Reading the interface between a nanobody and a DUF1496 protein

The starting design was a 125-residue nanobody with no reliably modelled position on its target, a DUF1496 domain-containing protein from Starkeya sp. ORNL1 (possibly one domain of it). All structures and changes in binding described here came from computation, not experiment.

Target: MRTVLLTLPFILMANAAFAQAGPNSLAMSCSTARATVQQGGAVIMYSGPDIFDRFVSNVSYCEGNEWTVPAWIPTEDNPHCLVGKRCKEIELNSR

Starting nanobody: QVQLVESGGGSVQAGGSLRLSCAASGRTSSIKAMAWFRQAPGKERENVAVIRWSSGRTYYAESVKGRFTISRDNAKNTVYLQMNSLKPEDTAVYYCAAEGDGPVTGDEGSAVDYWGQGTQVTVSS

Predicted structure:
Amino acid sequence: MRTVLLTLPFILMANAAFAQAGPNSLAMSCSTARATVQQGGAVIMYSGPDIFDRFVSNVSYCEGNEWTVPAWIPTEDNPHCLVGKRCKEIELNSR
Amino acid sequence: QVQLVESGGGSVQAGGSLRLSCAASGRTSSIKAMAWFRQAPGKERENVAVIRWSSGRTYYAESVKGRFTISRDNAKNTVYLQMNSLKPEDTAVYYCAAEGDGPVTGDEGSAVDYWGQGTQVTVSS
Repeated sequence: MRTVLLTLPFILMANAAFAQAGPNSLAMSCSTARATVQQGGAVIMYSGPDIFDRFVSNVSYCEGNEWTVPAWIPTEDNPHCLVGKRCKEIELNSR
Repeated sequence: QVQLVESGGGSVQAGGSLRLSCAASGRTSSIKAMAWFRQAPGKERENVAVIRWSSGRTYYAESVKGRFTISRDNAKNTVYLQMNSLKPEDTAVYYCAAEGDGPVTGDEGSAVDYWGQGTQVTVSS
């Protein structure tokens, strides 16, 4: 018995679920991507097979030691879509 | 359409205390978090403390932990910064800031939706 048979069913079941888990920014307009983040609150959004990031609509989706910064992602109609915000640790270092 | 007004700044000797207030007015139901920032002469503005509006969860910059306390008064839409054990390096203009839940628009450089006018804090040795 080959491991290929065991991994193929698990891959199909798991990959199908994960393949549907997140929106792809390159398949949507910038306005749709912004709406997706706004409606979802916190969204993992893909811009390539292994290229993704977590976007938020506001700081309530960040850790307590974090604030937000503006965040961009390429979309179908805009290579620099301002899609929402991303969480960033608060830094106290003026050096 | 949120207005933020700071008060409570002033001069104090090292080791002293001050309490800053930030009153929010207008469409305050959209506020998700409030924060205090400060900017010393010749330095970049930096985040000092954050309070999450609904949960009350707080965060502090490492340099102020244990000395500063951010809090809120639900009835007055007001946030406070209690500053204890003040040091000369705490001298700065302190700004109140708020983040709302509206969609991002137009201005690529800003994640902070609303700023107050600032209040001066001066700590002498």

Residues are numbered sequentially along each chain, without an antibody numbering scheme. Every round made substitutions in the nanobody and was compared with the template, the best design up to that point.

Round 1 made Ala111Gly in CDR3, for a predicted gain. The nanobody now settled into a definite position, with the backbone of Gly111 hydrogen-bonding to the backbone of target Thr68 and to target Lys85. Removing the methyl group probably let the loop bend or approach closely enough to make these bonds. This design became the template.

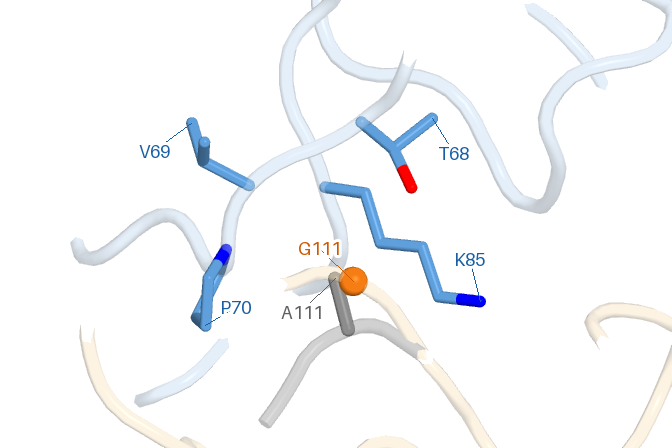
Ala111Gly beside target Thr68, Val69, Pro70 and Lys85, with the old side chain in gray, the new one in orange and target residues in blue. In every panel, a dashed line is a polar contact in that particular model; a bond that most other predictions lack is treated as absent in the text.

Round 2 combined Tyr59Phe in CDR2 with Asp113Glu in CDR3, and the modelled interaction got weaker. Tyr59 had rested against target Gly64 and Asn65, and Asp113 had formed a salt bridge with target Lys85. The variant could not be placed reliably, so it was unclear whether the missing hydroxyl or the longer acid mattered more.

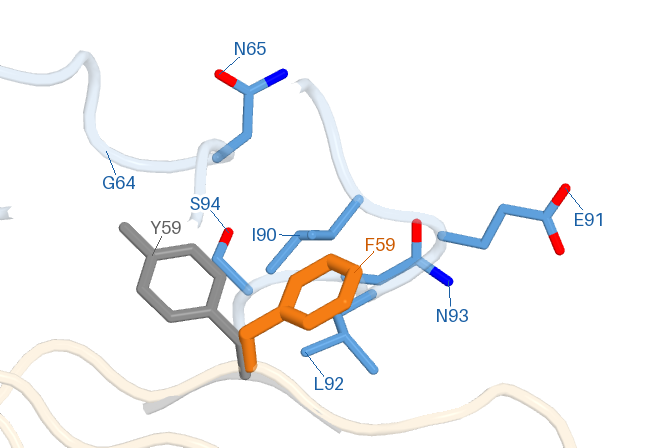
Tyr59Phe laid onto the earlier pose, near target Gly64, Asn65 and Ile90 through Ser94.

In round 3, Ser110Arg and Gly111Arg in CDR3 were together computed to be unfavorable. Ser110 had only grazed the target from Trp67 to Pro70, while Gly111 had supplied its backbone bonds. The model again found no dependable placement. Two long, positive side chains may have been hard to fit near target Lys85, though neither was tested alone.

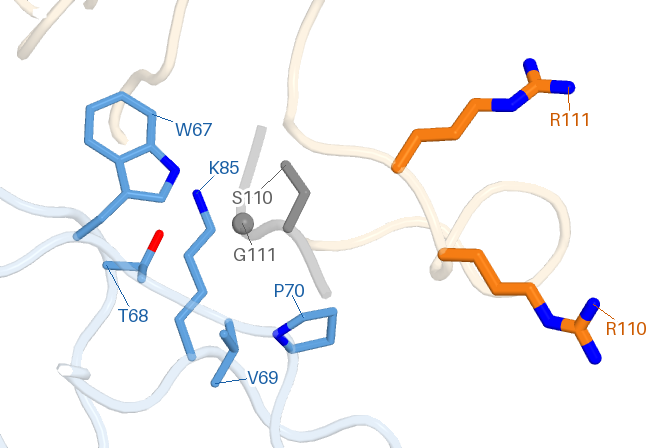
Ser110Arg and Gly111Arg laid onto the earlier pose, beside target Trp67 through Pro70 and Lys85.

Round 4 tried Thr58Ala in CDR2, and the predicted effect was neutral. Neither side chain kept up a contact with the target, which likely explained the indifference, although nanobody Arg52 newly touched target Gly64. The template was unchanged.

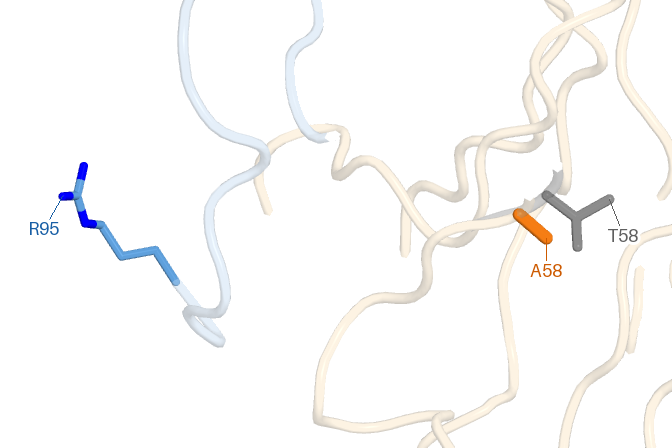
Thr58Ala, shown with target Arg95.

Round 5 paired Glu99Asp with Gly102Phe, both in CDR3, and produced a large predicted gain. Asp99 kept the polar contacts of the glutamate: a salt bridge with target Lys85 and hydrogen bonds to Thr68 and the Val59 backbone. Gly102 had merely brushed target Gln38, whereas the phenyl ring lay against Arg34, Ser57, Gly84 and Lys85.

The nanobody also moved. Its Val104 left target Leu82, Gly84 and Lys85, while its Arg52, Gly100 and Pro103 gained hydrogen bonds to the target's Gly64, Lys85 and Arg34, respectively. A shorter acid and a new aromatic surface may both have helped, but this round could not separate them. Both were carried forward.

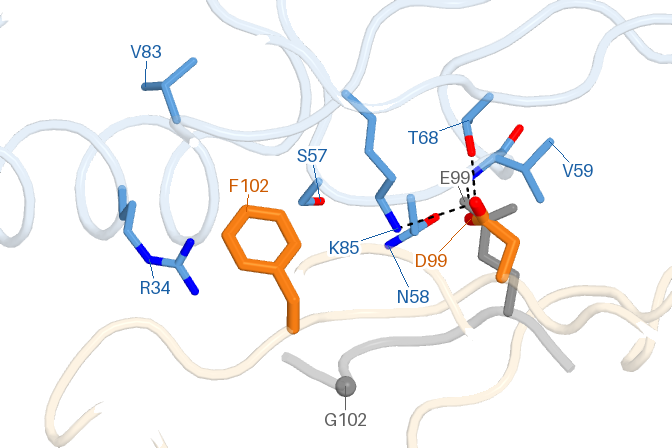
Glu99Asp and Gly102Phe among target Arg34, Ser57, Asn58, Val59, Thr68, Val83 and Lys85.

Round 6 introduced Ala33Tyr in CDR1 and Val112Trp in CDR3, which were predicted to destabilize the complex greatly. Ala33 had sat against target Trp67; the tyrosine instead reached Val59 and the backbones of Gly64 and Glu66. Val112 had nestled among target Pro70, Leu82, Gly84 and Lys85, with a backbone bond to Lys85, but the tryptophan touched only Trp67. The nanobody was displaced, suggesting that at least one ring was too bulky for its site.

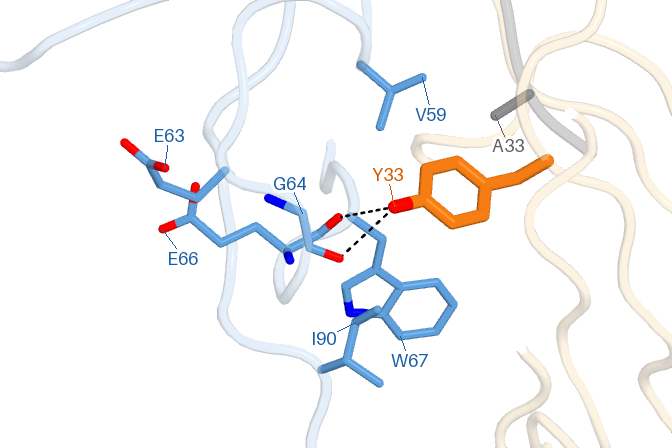
Ala33Tyr near target Val59, Glu63, Gly64, Glu66, Trp67 and Ile90.

Round 7 tested Asp99Gln in CDR3, and the predicted loss was large. The neutral amide still hydrogen-bonded to target Thr68, but the Lys85 salt bridge and the bond to the Val59 backbone disappeared as the nanobody repositioned. Its Asp113 paired with Lys85 instead, evidently without making up the difference. Lost charge and added length could each have contributed.

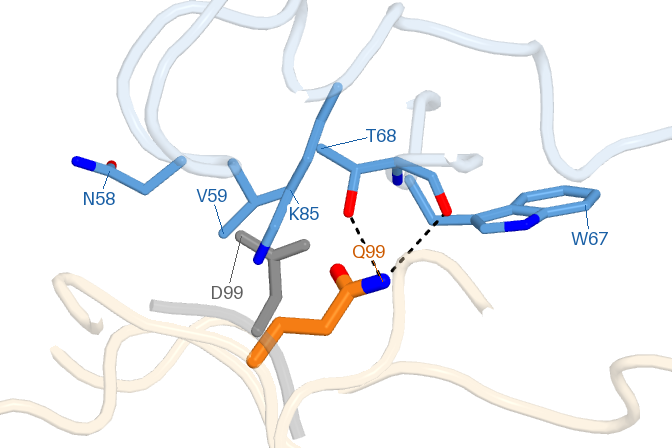
Asp99Gln with target Asn58, Val59, Trp67, Thr68 and Lys85.

For round 8, Tyr59Arg in CDR2 came with Val112Thr in CDR3, and the predicted effect was negative. Arg59 kept the tyrosine's contact with target Gly64 and added Asn65. Thr112 only skimmed target Pro70, Leu82 and Lys85, and lacked the valine's backbone bond. Swapping a methyl for a hydroxyl in this largely nonpolar spot was a plausible cause, but the arginine could not be excluded.

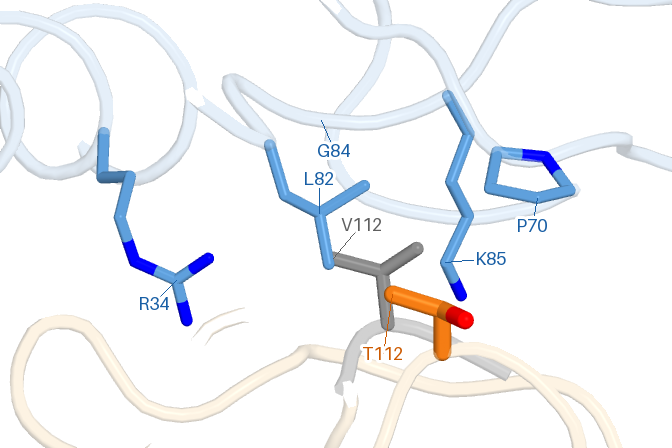
Val112Thr beside target Arg34, Pro70, Leu82, Gly84 and Lys85.

Round 9 made Arg52Val in CDR2, and the modelled interaction became much weaker. The arginine had lain along target Val59 and Gly64 and hydrogen-bonded to the backbones of Glu63 and Gly64. Valine, short and without side-chain donors, made no lasting contact. The nanobody shifted and its Tyr59 found target Asn65, Ile90 and Glu91, apparently a poor exchange.

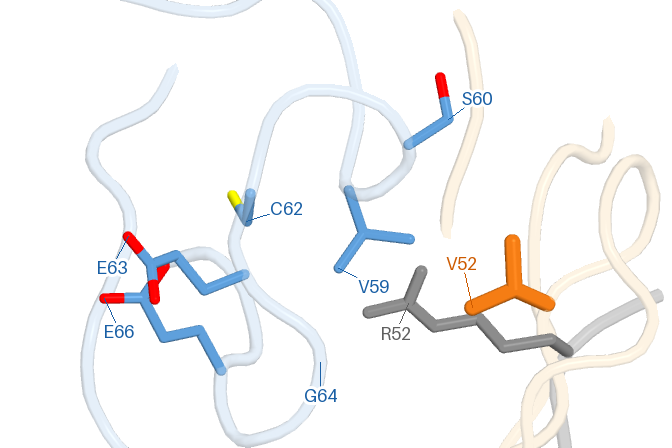
Arg52Val facing target Val59, Ser60, Cys62, Glu63, Gly64 and Glu66.

In round 10, Gly100Arg in CDR3 was computed to be strongly unfavorable. The residue's backbone bond to target Lys85 survived, so its own contacts did not explain the result. Elsewhere, nanobody Asp99 lost its packing against target Thr68, and Arg52 lost its bond to Gly64. The arginine may have strained the loop or brought unwelcome positive charge close to Lys85.

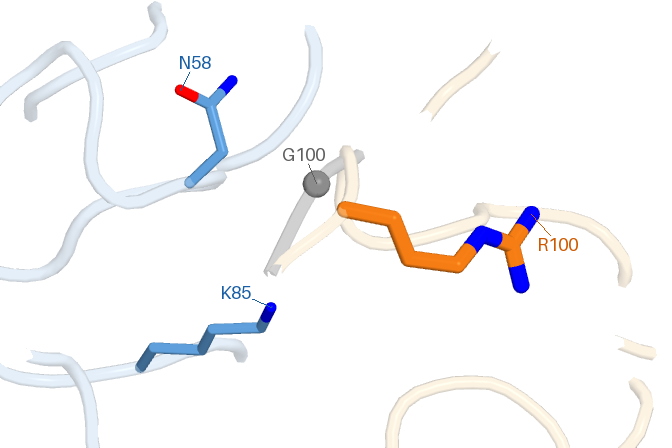
Gly100Arg next to target Asn58 and Lys85.

Round 11 placed Lys32Pro in CDR1, giving a large predicted loss. Proline kept the lysine's contact with target Asn58 and added Val59, so direct contacts offered no explanation. Proline restricts the backbone and lacks an amide hydrogen, which may have distorted CDR1. Nanobody Asp99 again lost its packing against target Thr68.

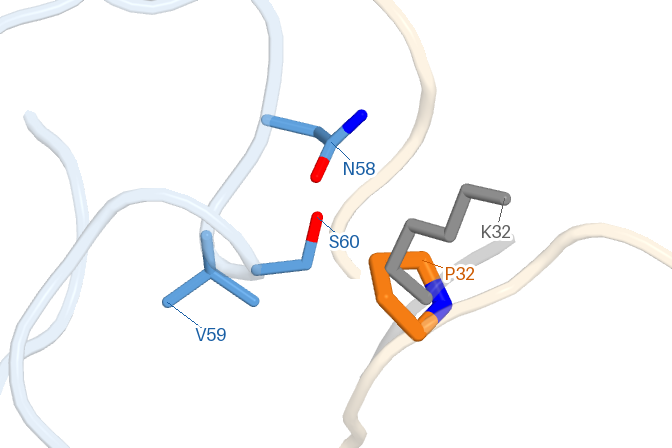
Lys32Pro near target Asn58, Val59 and Ser60.

Round 12 restored the original CDR3 residue with Asp99Glu, and the predicted effect was strongly negative. Aspartate had linked target Val59, Thr68 and Lys85, but with glutamate the nanobody had no trustworthy position. Glutamate had made those same links before round 5, when residue 102 was glycine. The extra methylene therefore seemed costly specifically alongside Phe102, and the round 5 gain could not be credited to the phenylalanine alone.

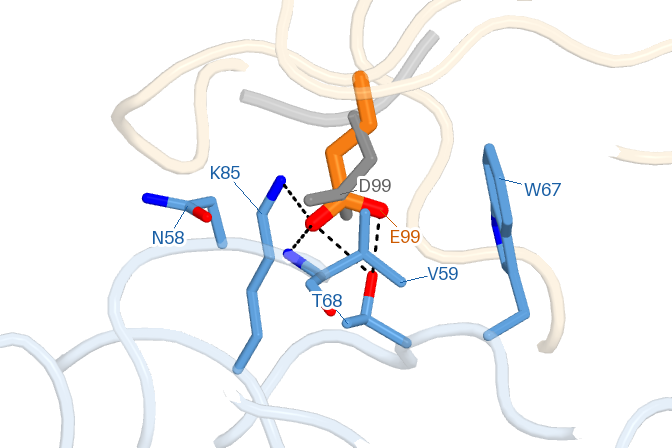
Asp99Glu with target Asn58, Val59, Trp67, Thr68 and Lys85.

Round 13 tried Val104Phe in CDR3, which was predicted to stabilize the complex. Valine had touched Ala35 and Gln38 of the target. Phenylalanine instead lay against Arg34, in a target helix, and Leu82, in a strand. A flat ring suits both an arginine side chain and a hydrophobic leucine, which probably explained the gain. As the nanobody resettled, it gave up several contacts with target Asn58, while its Arg52 bonded to the Val59 backbone and its Glu44 reached Ser94. This variant became the template.

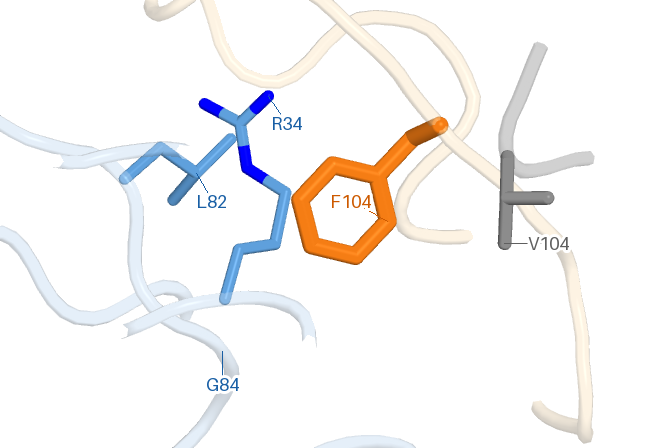
Val104Phe with target Arg34, Leu82 and Gly84, the old nanobody laid onto the new pose.

With Thr105Ile in CDR3, round 14 gave a much weaker modelled interaction. Threonine had made only glancing contact with target Arg34, and isoleucine gained packing against Leu82. However, neighboring Gly106 lost its backbone bond to Arg34, and nanobody Glu44 left target Ser94. The added hydrophobic contact may have come at the expense of the loop's shape.

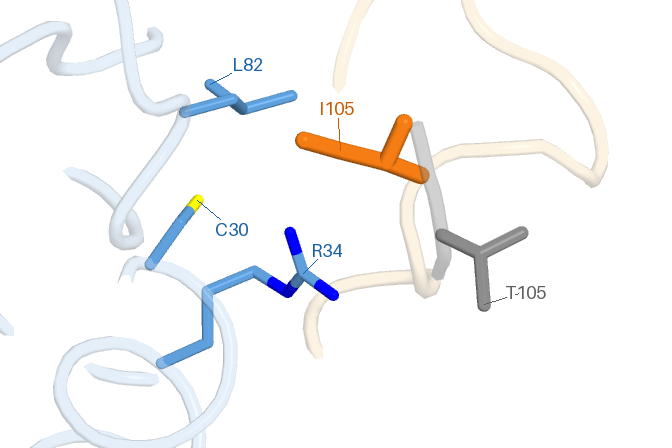
Thr105Ile near target Cys30, Arg34 and Leu82.

Round 15 tested Arg52Met in CDR2 and brought a large predicted loss. In this template the arginine hydrogen-bonded to the backbones of target Val59, Glu63, Gly64 and Glu66, whereas methionine merely touched Ser60. Since a long nonpolar side chain fared poorly, as the short valine had, the arginine's ability to donate hydrogen bonds to backbone carbonyls seemed to be what counted.

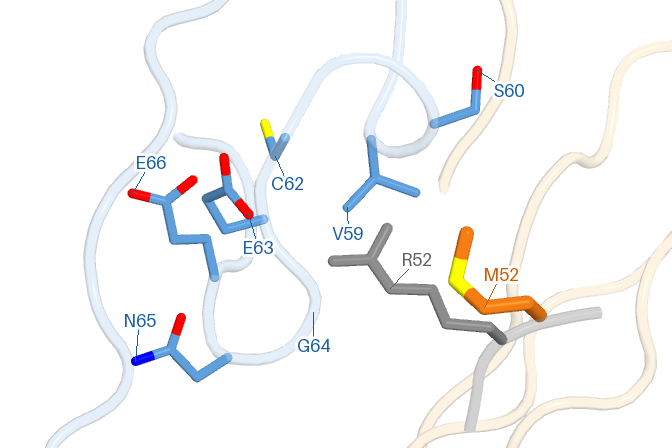
Arg52Met facing target Val59, Ser60 and Cys62 through Glu66.

In round 16, Asp99Tyr in CDR3 was computed to be highly unfavorable. Tyrosine still touched target Val59 and Trp67 but made neither the aspartate's hydrogen bonds nor its salt bridge. The nanobody moved, drawing its Ala33 and Ala35 away from Trp67. Together with the glutamine and glutamate results, this suggested that the site called for both a short side chain and a negative charge.

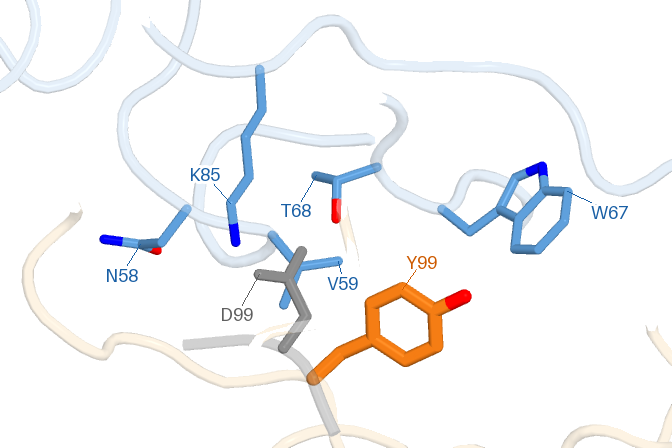
Asp99Tyr with target Asn58, Val59, Trp67, Thr68 and Lys85.

Round 17 combined Lys32Leu in CDR1 with Asp107Gln in CDR3, and predicted binding was essentially unchanged. Residue 32 traded target Ser60 for Asn58. Asp107 had formed a salt bridge with target Arg34 and hydrogen bonds to Trp72, Asn78 and Leu82, none of which glutamine kept. Nanobody Phe104 gained contacts with target Val83 and Gly84. Either this or the leucine may have compensated, or the aspartate contributed less than its contacts suggested. The template was retained.

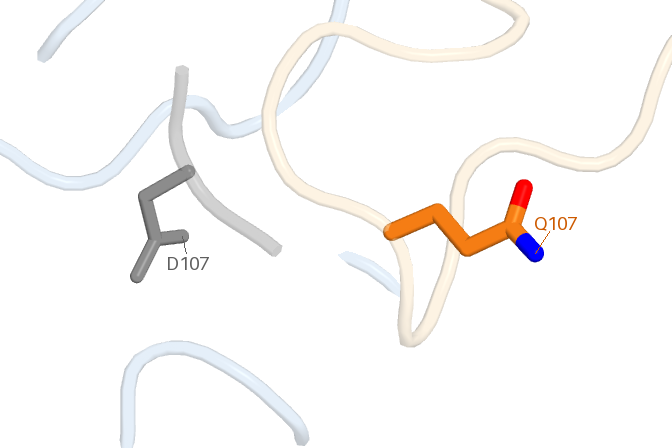
Asp107Gln, with the old nanobody laid onto the new pose and no target residue close enough to draw.

The best design overall came from round 13 and carried Glu99Asp, Gly102Phe, Val104Phe and Ala111Gly. Its predicted binding was far stronger than that of the starting design, although the interface was modelled with only moderate confidence.

Final nanobody: QVQLVESGGGSVQAGGSLRLSCAASGRTSSIKAMAWFRQAPGKERENVAVIRWSSGRTYYAESVKGRFTISRDNAKNTVYLQMNSLKPEDTAVYYCAADGDFPFTGDEGSGVDYWGQGTQVTVSS

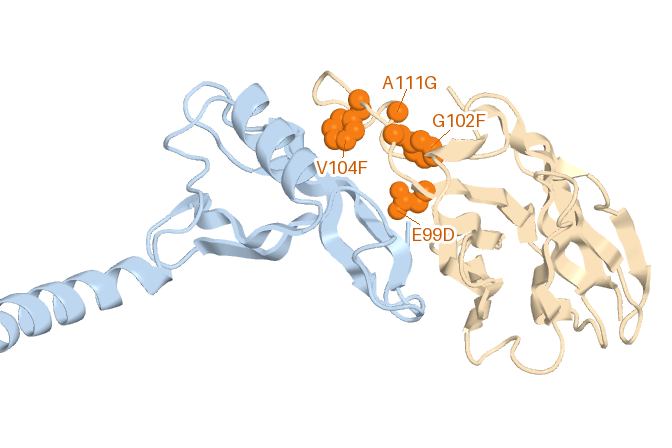
The whole final complex, with the target in pale blue, the nanobody in pale orange and side chains that differ from the start as orange spheres.

The predictions most clearly favored two polar anchors on the nanobody: a short acid at 99, linking target Val59, Thr68 and Lys85, and arginine at 52, bonding to the target backbone between Val59 and Glu66. They also favored an aromatic ring at 104 against target Arg34 and Leu82, and glycine at 100 and 111. Less certainly, they favored a compact hydrophobic residue at 112 beside target Leu82 and Lys85, and a small one at 33, which joined nanobody Ala35, Phe37 and Val50 around target Trp67. Phe102 arrived with the large gain but was not among the final steady contacts, and the need for Asp107 remained unproven.

The predictions argued against longer or neutral residues at 99, nonpolar ones at 52, proline at 32, isoleucine at 105, and arginine in place of the CDR3 glycines near target Lys85. Extra contacts were often accompanied by predicted losses, so the safer additions appeared to be those that preserved the anchors and the shape of the loops.